A surface that mixes positive and negative charges with exposed hydrocarbon poses an awkward problem: a binder must cover the nonpolar parts without stranding charged groups away from water. The site considered here, on a DUF2087 domain-containing protein from Bacillota, is of this kind. The binder is a nanobody of 118 residues, and both chains are numbered sequentially, without antibody conventions. All structures and outcomes below come from a structural model, and are plausible but untested predictions.

The target sequence is: MSTTELYFEIEKFQDSEGRLTLFPAKRRNKIISLFYLATKFEADVIYTEKQINEIIEANHTFQDKWLLRRELINLGLLCRLTDGSEYWLSKEPPLIENLLL

The starting nanobody is: QVKLEESGGGLVQAGGSLRLSCAASGSTSNIGTMGWFRQAPGKEREFVADIFISDGYTYYADSVKGRFTIYRDNYKNTVYLQMNSLKPEDTAVYYCNAYDKRLVLNYWGQGTQVTVSS

Predicted structure:
């Protein structure tokens, strides 16, 4: 299944601007939503924590950047230094199909 | 399943201190983050602090930075929230939270009341 087909599955959790309006409860939808949110970051860019927070804030409406950020990091989609000074999009993220098994 | 048990809440005067504890039990091997949220009457639940199990990195809400410290016991699945310089605005039910990164699932405790009198 293509990523386009997967992202279609979560459109019901988005507004007309593509922002997440709630964080889905079901595991499949949560994983797809986190991969979708990861597409808002650019490869090969080093971000500060403030910049990461701003991107996450701009792409959801339920004021929960802390949960979204920590899930992105825990799933290996977003990486950081141990001192939190630099963040970047993972260059070797898990394959979404493996997480959806 | 993961079960979270909070303790350490109570009544304290402004300027005082409390330490909250949260013990995780059950299937805890995939917990990636533990932390605390709080909810005051008539308000939305808000983030307080969390700690990443893999490297100990912590995040704090701006309202508690410098006053609260989250840390964990390296030998148990227990996290602590040391709350210093407490203010009446800190009055809330404090909920422990744990994130299982394999199940992609959040667990929540039942909450412990913290009341700060002026």
């Amino acid at each position: 299944m293509s990523t386009t087909e997967l992202y279609f599955e979560i459109e019901k959790f988005q507004d007309s601007e593509g922002r997440l309006t709630l964080f889905p409860a079901k595991r499949r939808n949560k994983i797809i939503s986190l991969f979708y949110l990861a597409t808002k970051f650019e490869a090969d860019v080093i971000y500060t924590e403030k910049q990461i927070n701003e991107i996450i804030e701009a792409n959801h409406t339920f004021q929960d950047k802390w949960l979204l950020r920590r899930e992105l990091i825990n799933l290996g989609l977003l990486c950081r230094l141990t001192d939190g000074s630099e963040y970047w999009l993972s260059k070797e993220p898990p394959l979404i199909e493996n997480l959806l098994l | 399943q993961v079960k979270l048990e909070e303790s350490g809440g109570g009544l304290v005067q402004a300027g005082g201190s409390l330490r909250l504890s949260c013990a995780a039990s059950g299937s805890t091997s995939n917990i990636g983050t533990m932390g605390w949220f709080r909810q005051a009457p008539g308000k939305e639940r808000e983030f307080v602090a969390d700690i990443f199990i893999s490297d100990g990195y912590t995040y704090y809400a701006d309202s508690v930075k410098g006053r609260f410290t989250i840390y964990r016991d390296n030998y148990k699945n227990t996290v602590y929230l040391q709350m210093n310089s407490l203010k009446p605005e800190d009055t809330a039910v404090y909920y422990c939270n744990a994130y299982d990164k394999r199940l992609v699932l959040n667990y929540w405790g039942q909450g412990t009341q913290v009341t700060v009198s002026s």

On the target, one helical stretch presents R27, K30 and I31, and another runs from W66 to L75. Beside them lie helical E49, the strand residues R80 and Y87, and a loop carrying T82, D83 and G84. Each variant is made from, and compared with, the best design so far, called the template.

The first variant carries R102->L in CDR3, and predicted binding is reduced. Arginine and leucine both hydrogen bond to target R27 through the backbone, so the local contacts do not explain the loss. Farther away, binder Y59 gives up its hydrogen bond to target R80. The starting design remains the template.

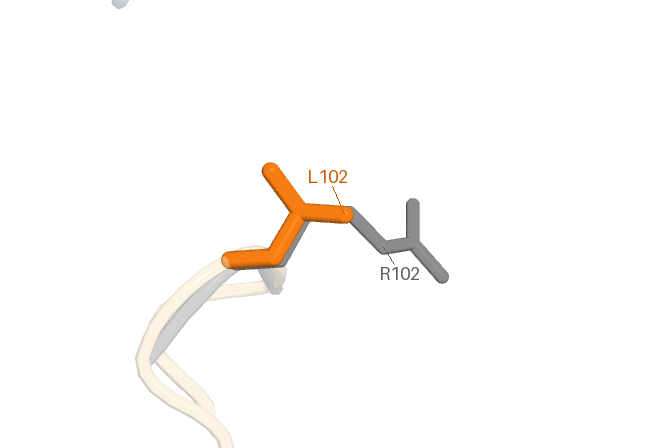
R102->L, with no target residue near enough to draw; close-ups show the old side chain in gray, the new in orange and target residues in blue. In every panel, a dashed line is a polar contact in that particular model; the text goes by what most predictions agree on, which may be fewer bonds.

With Y57->H in CDR2, predicted binding is improved. The tyrosine hydrogen bonds to target E49 and rests against R80, D83 and G84. Histidine keeps the contacts with R80 and D83 and instead bonds to the backbone of T82. The bond to E49 thus appears dispensable, and H57 enters the template.

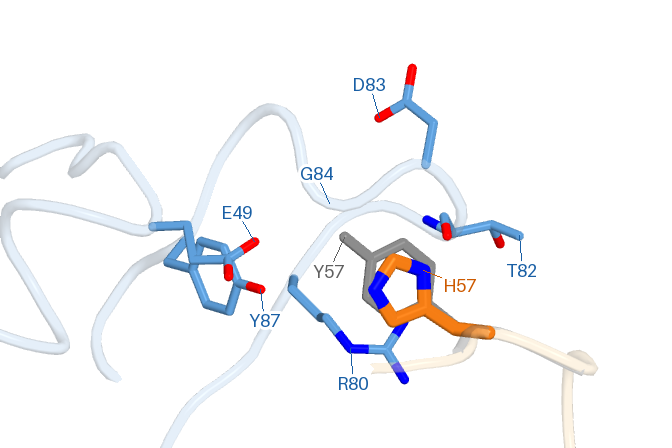
Y57->H among target E49, R80, T82, D83, G84 and Y87.

The CDR3 swap Y99->L is far inferior by the score. Leucine still lies against target R70, E71 and N74, but cannot replace the tyrosine's hydrogen bond to E71. That carboxylate probably needs a polar partner when covered, although the loss of the flat ring may also matter.

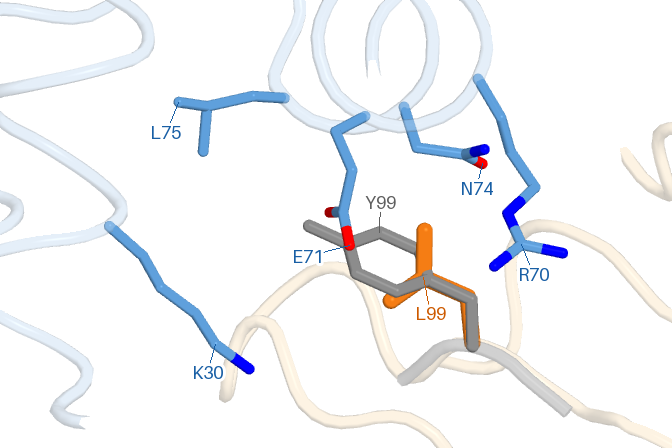
Y99->L beside target K30, R70, E71, N74 and L75.

Pairing H57->Q with N106->Q greatly reduces predicted binding. In the template, H57 meets the target's R80 and adjoining loop, while N106 in CDR3 bonds to E71. The variant cannot be placed on the target with confidence, so its contacts are unknown and neither glutamine can be singled out.

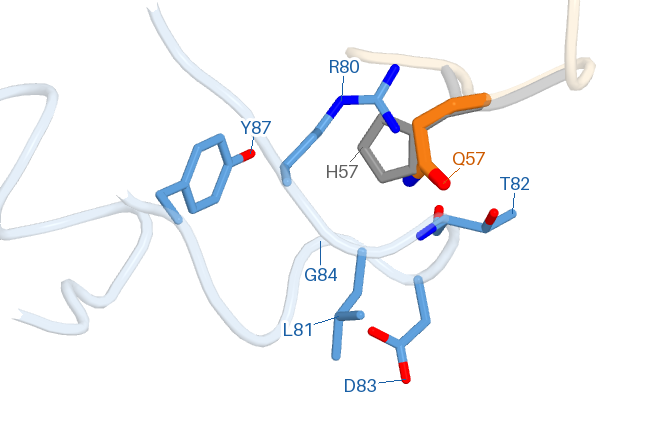
H57->Q, laid onto the template's pose, near target R80, the T82 loop and Y87.

D55->E and Y59->F, both in CDR2, also reduce predicted binding sharply. D55 forms a salt bridge with target R80, whereas the longer glutamate holds no stable contact. Lacking the hydroxyl, F59 loses the hydrogen bonds to R80 and Y87 and lies against R80, T82 and G84. The whole binder shifts, and its F52 leaves target R70 and I73. Two conservative swaps together thus undo the polar network around R80.

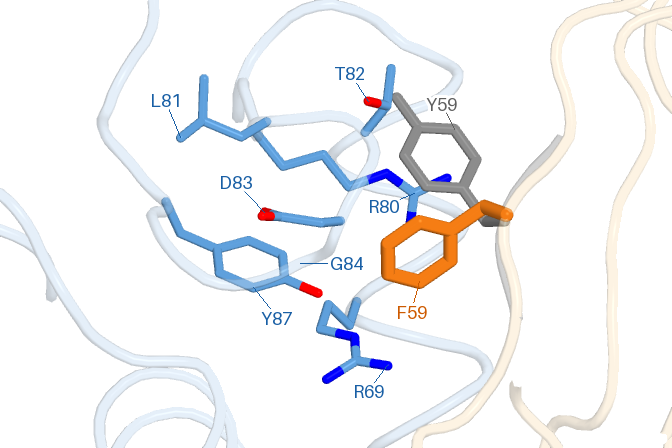
Y59->F near target R69, R80, T82, G84 and Y87, with the old binder laid onto the new pose.

For T33->I in CDR1, predicted binding is much reduced. The threonine touches target R70 and hydrogen bonds to N74, while the isoleucine variant has no reliable pose. Added bulk, loss of the hydroxyl or both may be responsible.

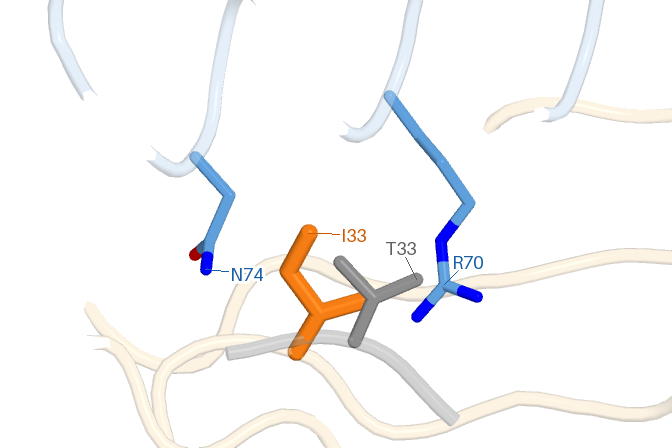
T33->I next to target R70 and N74.

The CDR3 pair V104->L and N106->D improves predicted binding. Leucine keeps the backbone hydrogen bond to target K30, though it touches less of the surroundings than valine, which also reaches R27, I31 and L75. At 106, a hydrogen bond to E71 gives way to a salt bridge with R70, while binder D50 and N97 lose their bonds to that arginine. The new charge pair is a plausible source of the gain, but it is not isolated. Both swaps join the template.

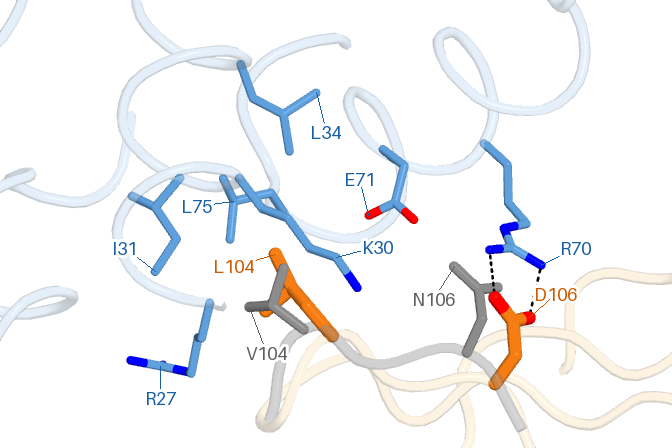
V104->L and N106->D with target R27, K30, I31, R70, E71 and L75.

A variant combining S54->A, G56->S and H57->F in CDR2 is superior by the score. Positions 54 and 56 make no lasting target contact before or after. Phenylalanine gives up the histidine's bond to the T82 backbone but spreads across target R80, T82, D83 and G84, and binder N97 regains its bond to R70. Broader ring packing may help, though the other swaps could act through loop shape. All three are carried forward.

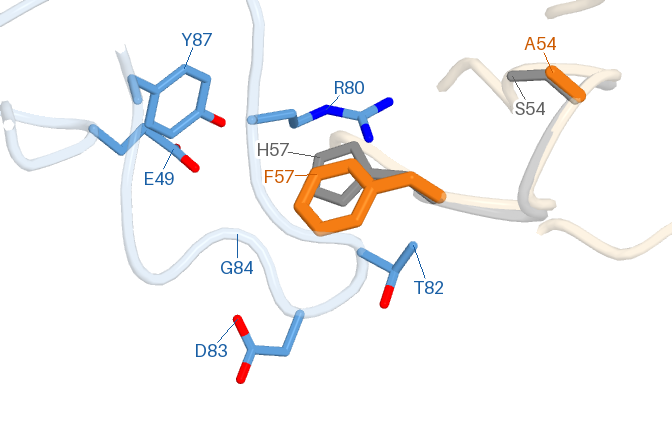
H57->F and S54->A, shown with target E49, R80, T82, D83, G84 and Y87.

Predicted binding is heavily reduced by D55->W with D106->L. The template's aspartates pair with target R80 and R70 respectively, and neither replacement can form a salt bridge. No trustworthy pose emerges, and the cost cannot be divided between them.

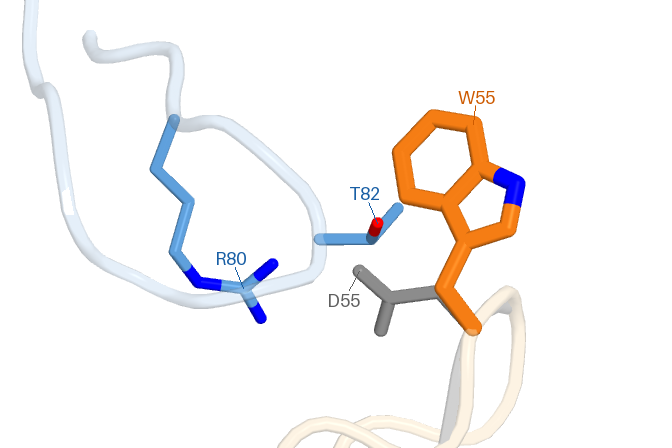
D55->W, laid onto the template's pose, beside target R80 and T82.

G32->H, F57->W and Y99->D together are far inferior by the score. In the template, G32 of CDR1 only grazes target N74, F57 covers the loop, and Y99 bonds to E71. The variant has no dependable pose. An aspartate near E71 could be repelled and the larger side chains could crowd the interface, but these are inferences.

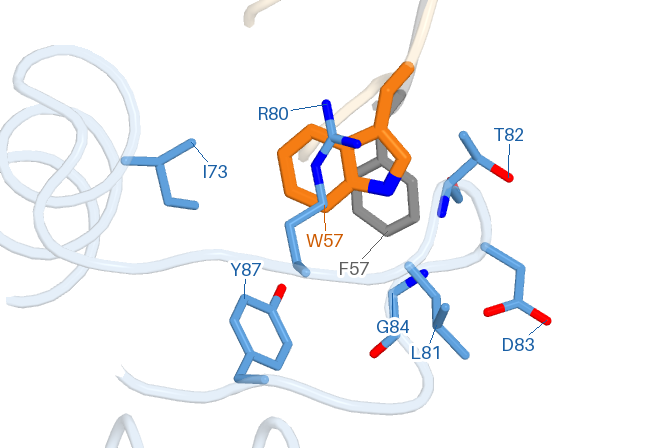
F57->W near target I73, R80, the T82 loop and Y87.

The combination of D50->R, F52->Y and Y99->D likewise leaves predicted binding greatly reduced. Binder D50 lies at the edge of target R70, and F52 covers R70, I73 and N74. Again the placement is uncertain. Arginine at 50 and aspartate at 99 would each approach a like charge, so the result says little about tyrosine at 52.

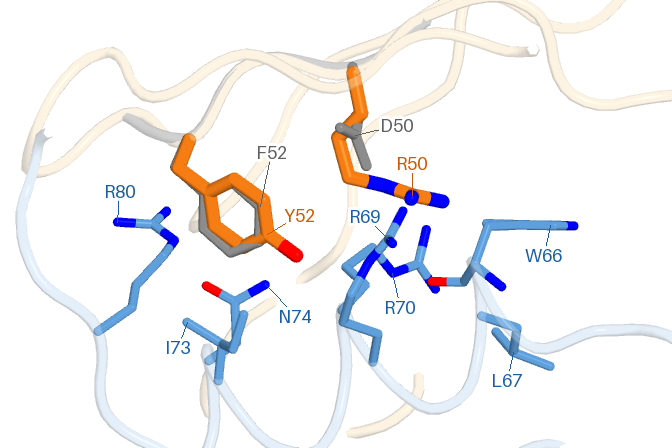
F52->Y and D50->R, laid onto the template's pose, near target W66, R69, R70, I73 and N74.

G32->L alone brings a large reduction in predicted binding. Leucine makes fuller contact with target N74 than glycine does, but binder F52 loses its packing against R70 and N74. Binder T33 trades packing on R70 for a hydrogen bond, and D50 gains a salt bridge there, evidently without compensating. A bulky residue at 32 seems to disturb its neighbours' fit.

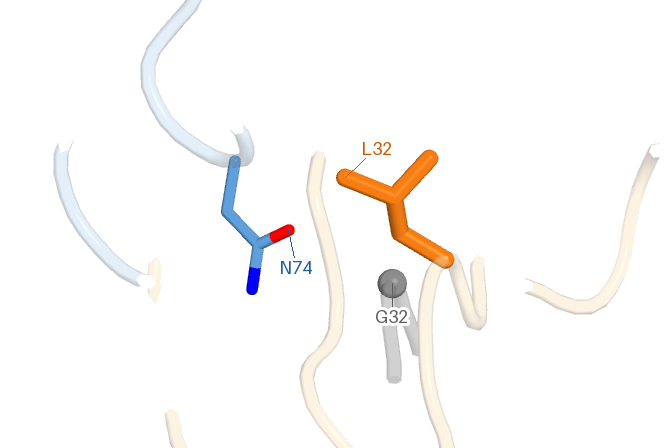
G32->L beside target N74.

When D55->Y is made on its own, predicted binding is much reduced. The salt bridge to target R80 and the contact with T82 disappear, and the tyrosine finds no steady partner. Binder F57 also leaves D83 and G84, and Y59 loses its bond to R80, suggesting that the aspartate positions much of CDR2.

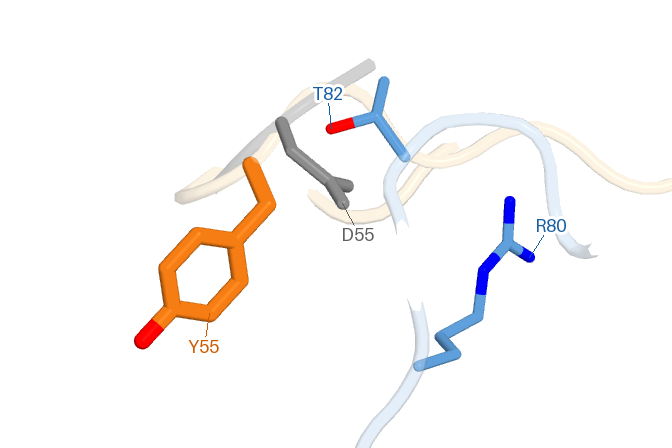
D55->Y with target R80 and T82.

D55->L is also far inferior by the score. Leucine, closer to aspartate in size, merely brushes target T82, and the same contacts of F57 and Y59 are lost. New bonds from binder D50 to target R69 and from the binder's T58 backbone to R80 do not make up for this. The missing carboxylate is the simplest explanation for both single swaps.

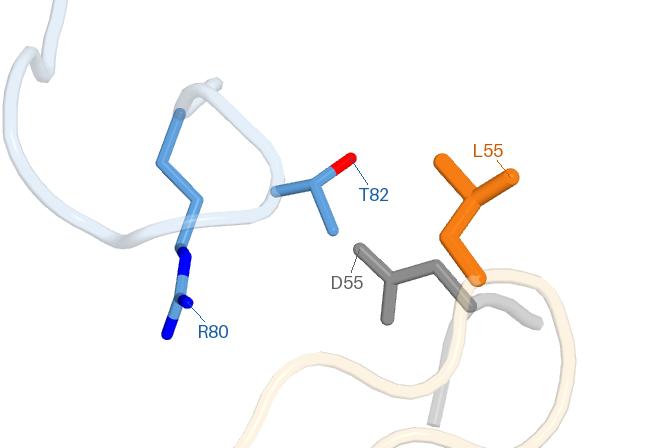
D55->L with target R80 and T82.

F57->Y with D106->N restores two starting residues, and predicted binding is strongly reduced. Tyrosine recovers its hydrogen bond to target E49 but no longer touches T82, and binder Y59 loses its bond to R80. Asparagine offers target R70 a neutral hydrogen bond in place of a salt bridge. This supports F57 and D106 as a pair without ranking them.

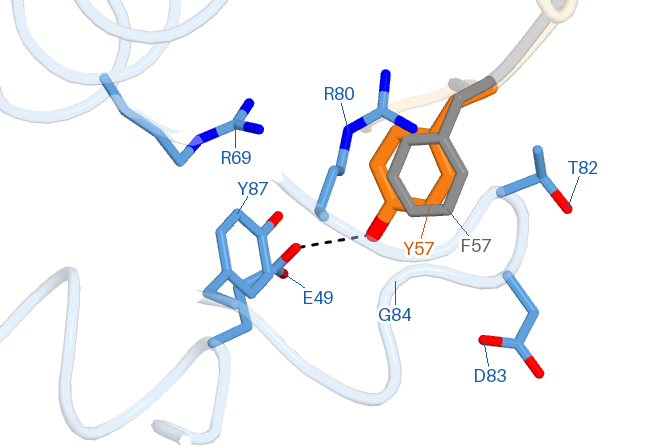
F57->Y among target E49, R69, R80, T82, D83, G84 and Y87.

G32->F with Y59->G reduces predicted binding by a wide margin. Glycine forfeits the tyrosine's packing against target E49, R69 and I73 and its hydrogen bonds to R80 and Y87. F32 reaches I73 and N74, but binder F52 loses R70 and N74, as it does with leucine at 32. Either swap could account for much of the loss.

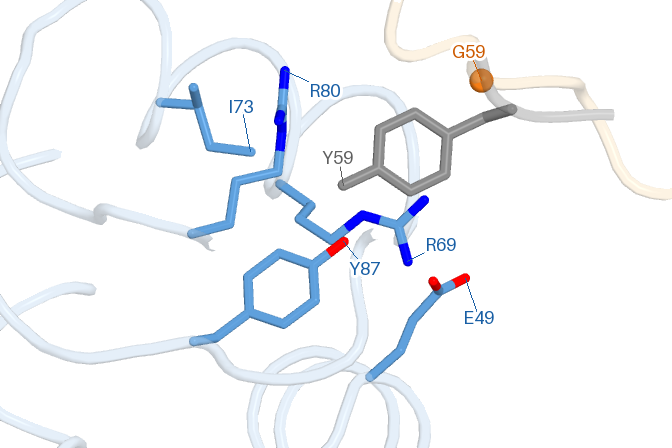
Y59->G near target E49, R69, I73, R80 and Y87.

The best design overall is therefore the template carrying S54->A, G56->S, Y57->F, V104->L and N106->D. Its predicted binding is greatly improved over the start, and its interface is modelled with confidence.

Its sequence is: QVKLEESGGGLVQAGGSLRLSCAASGSTSNIGTMGWFRQAPGKEREFVADIFIADSFTYYADSVKGRFTIYRDNYKNTVYLQMNSLKPEDTAVYYCNAYDKRLLLDYWGQGTQVTVSS

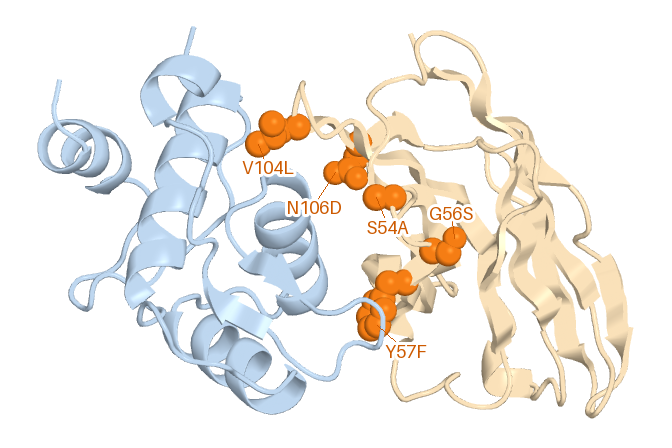
The final complex, with the target pale blue, the binder pale orange and side chains that differ from the start as orange spheres.

The predictions favor a binder that meets the target's R80 and R70 with short acidic side chains and surrounds these pairs with aromatic rings. At R80, the best-supported requirement is binder D55, accompanied by Y59, whose hydroxyl bonds to R80 and Y87, and by F57 lying across the adjacent loop. At R70, the favored arrangement has D106 forming a salt bridge despite nearby target E71, with N97 adding a hydrogen bond and F52 covering R70, I73 and N74. Binder Y99 supplies a ring and a donor for E71, and small, polar T33 suits N74. At the margins, framework F47 rests on target W66, while the backbones of R102 and L104 bond to R27 and K30.

The predictions disfavor bulky residues at binder position 32, uncharged ones at 55, and nonpolar replacements for T33 or Y99. Like charges facing target R70 or E71 are also suspect, although they appear only in combined swaps. An added contact seems worth little here if it displaces F52 or loosens the network around R80.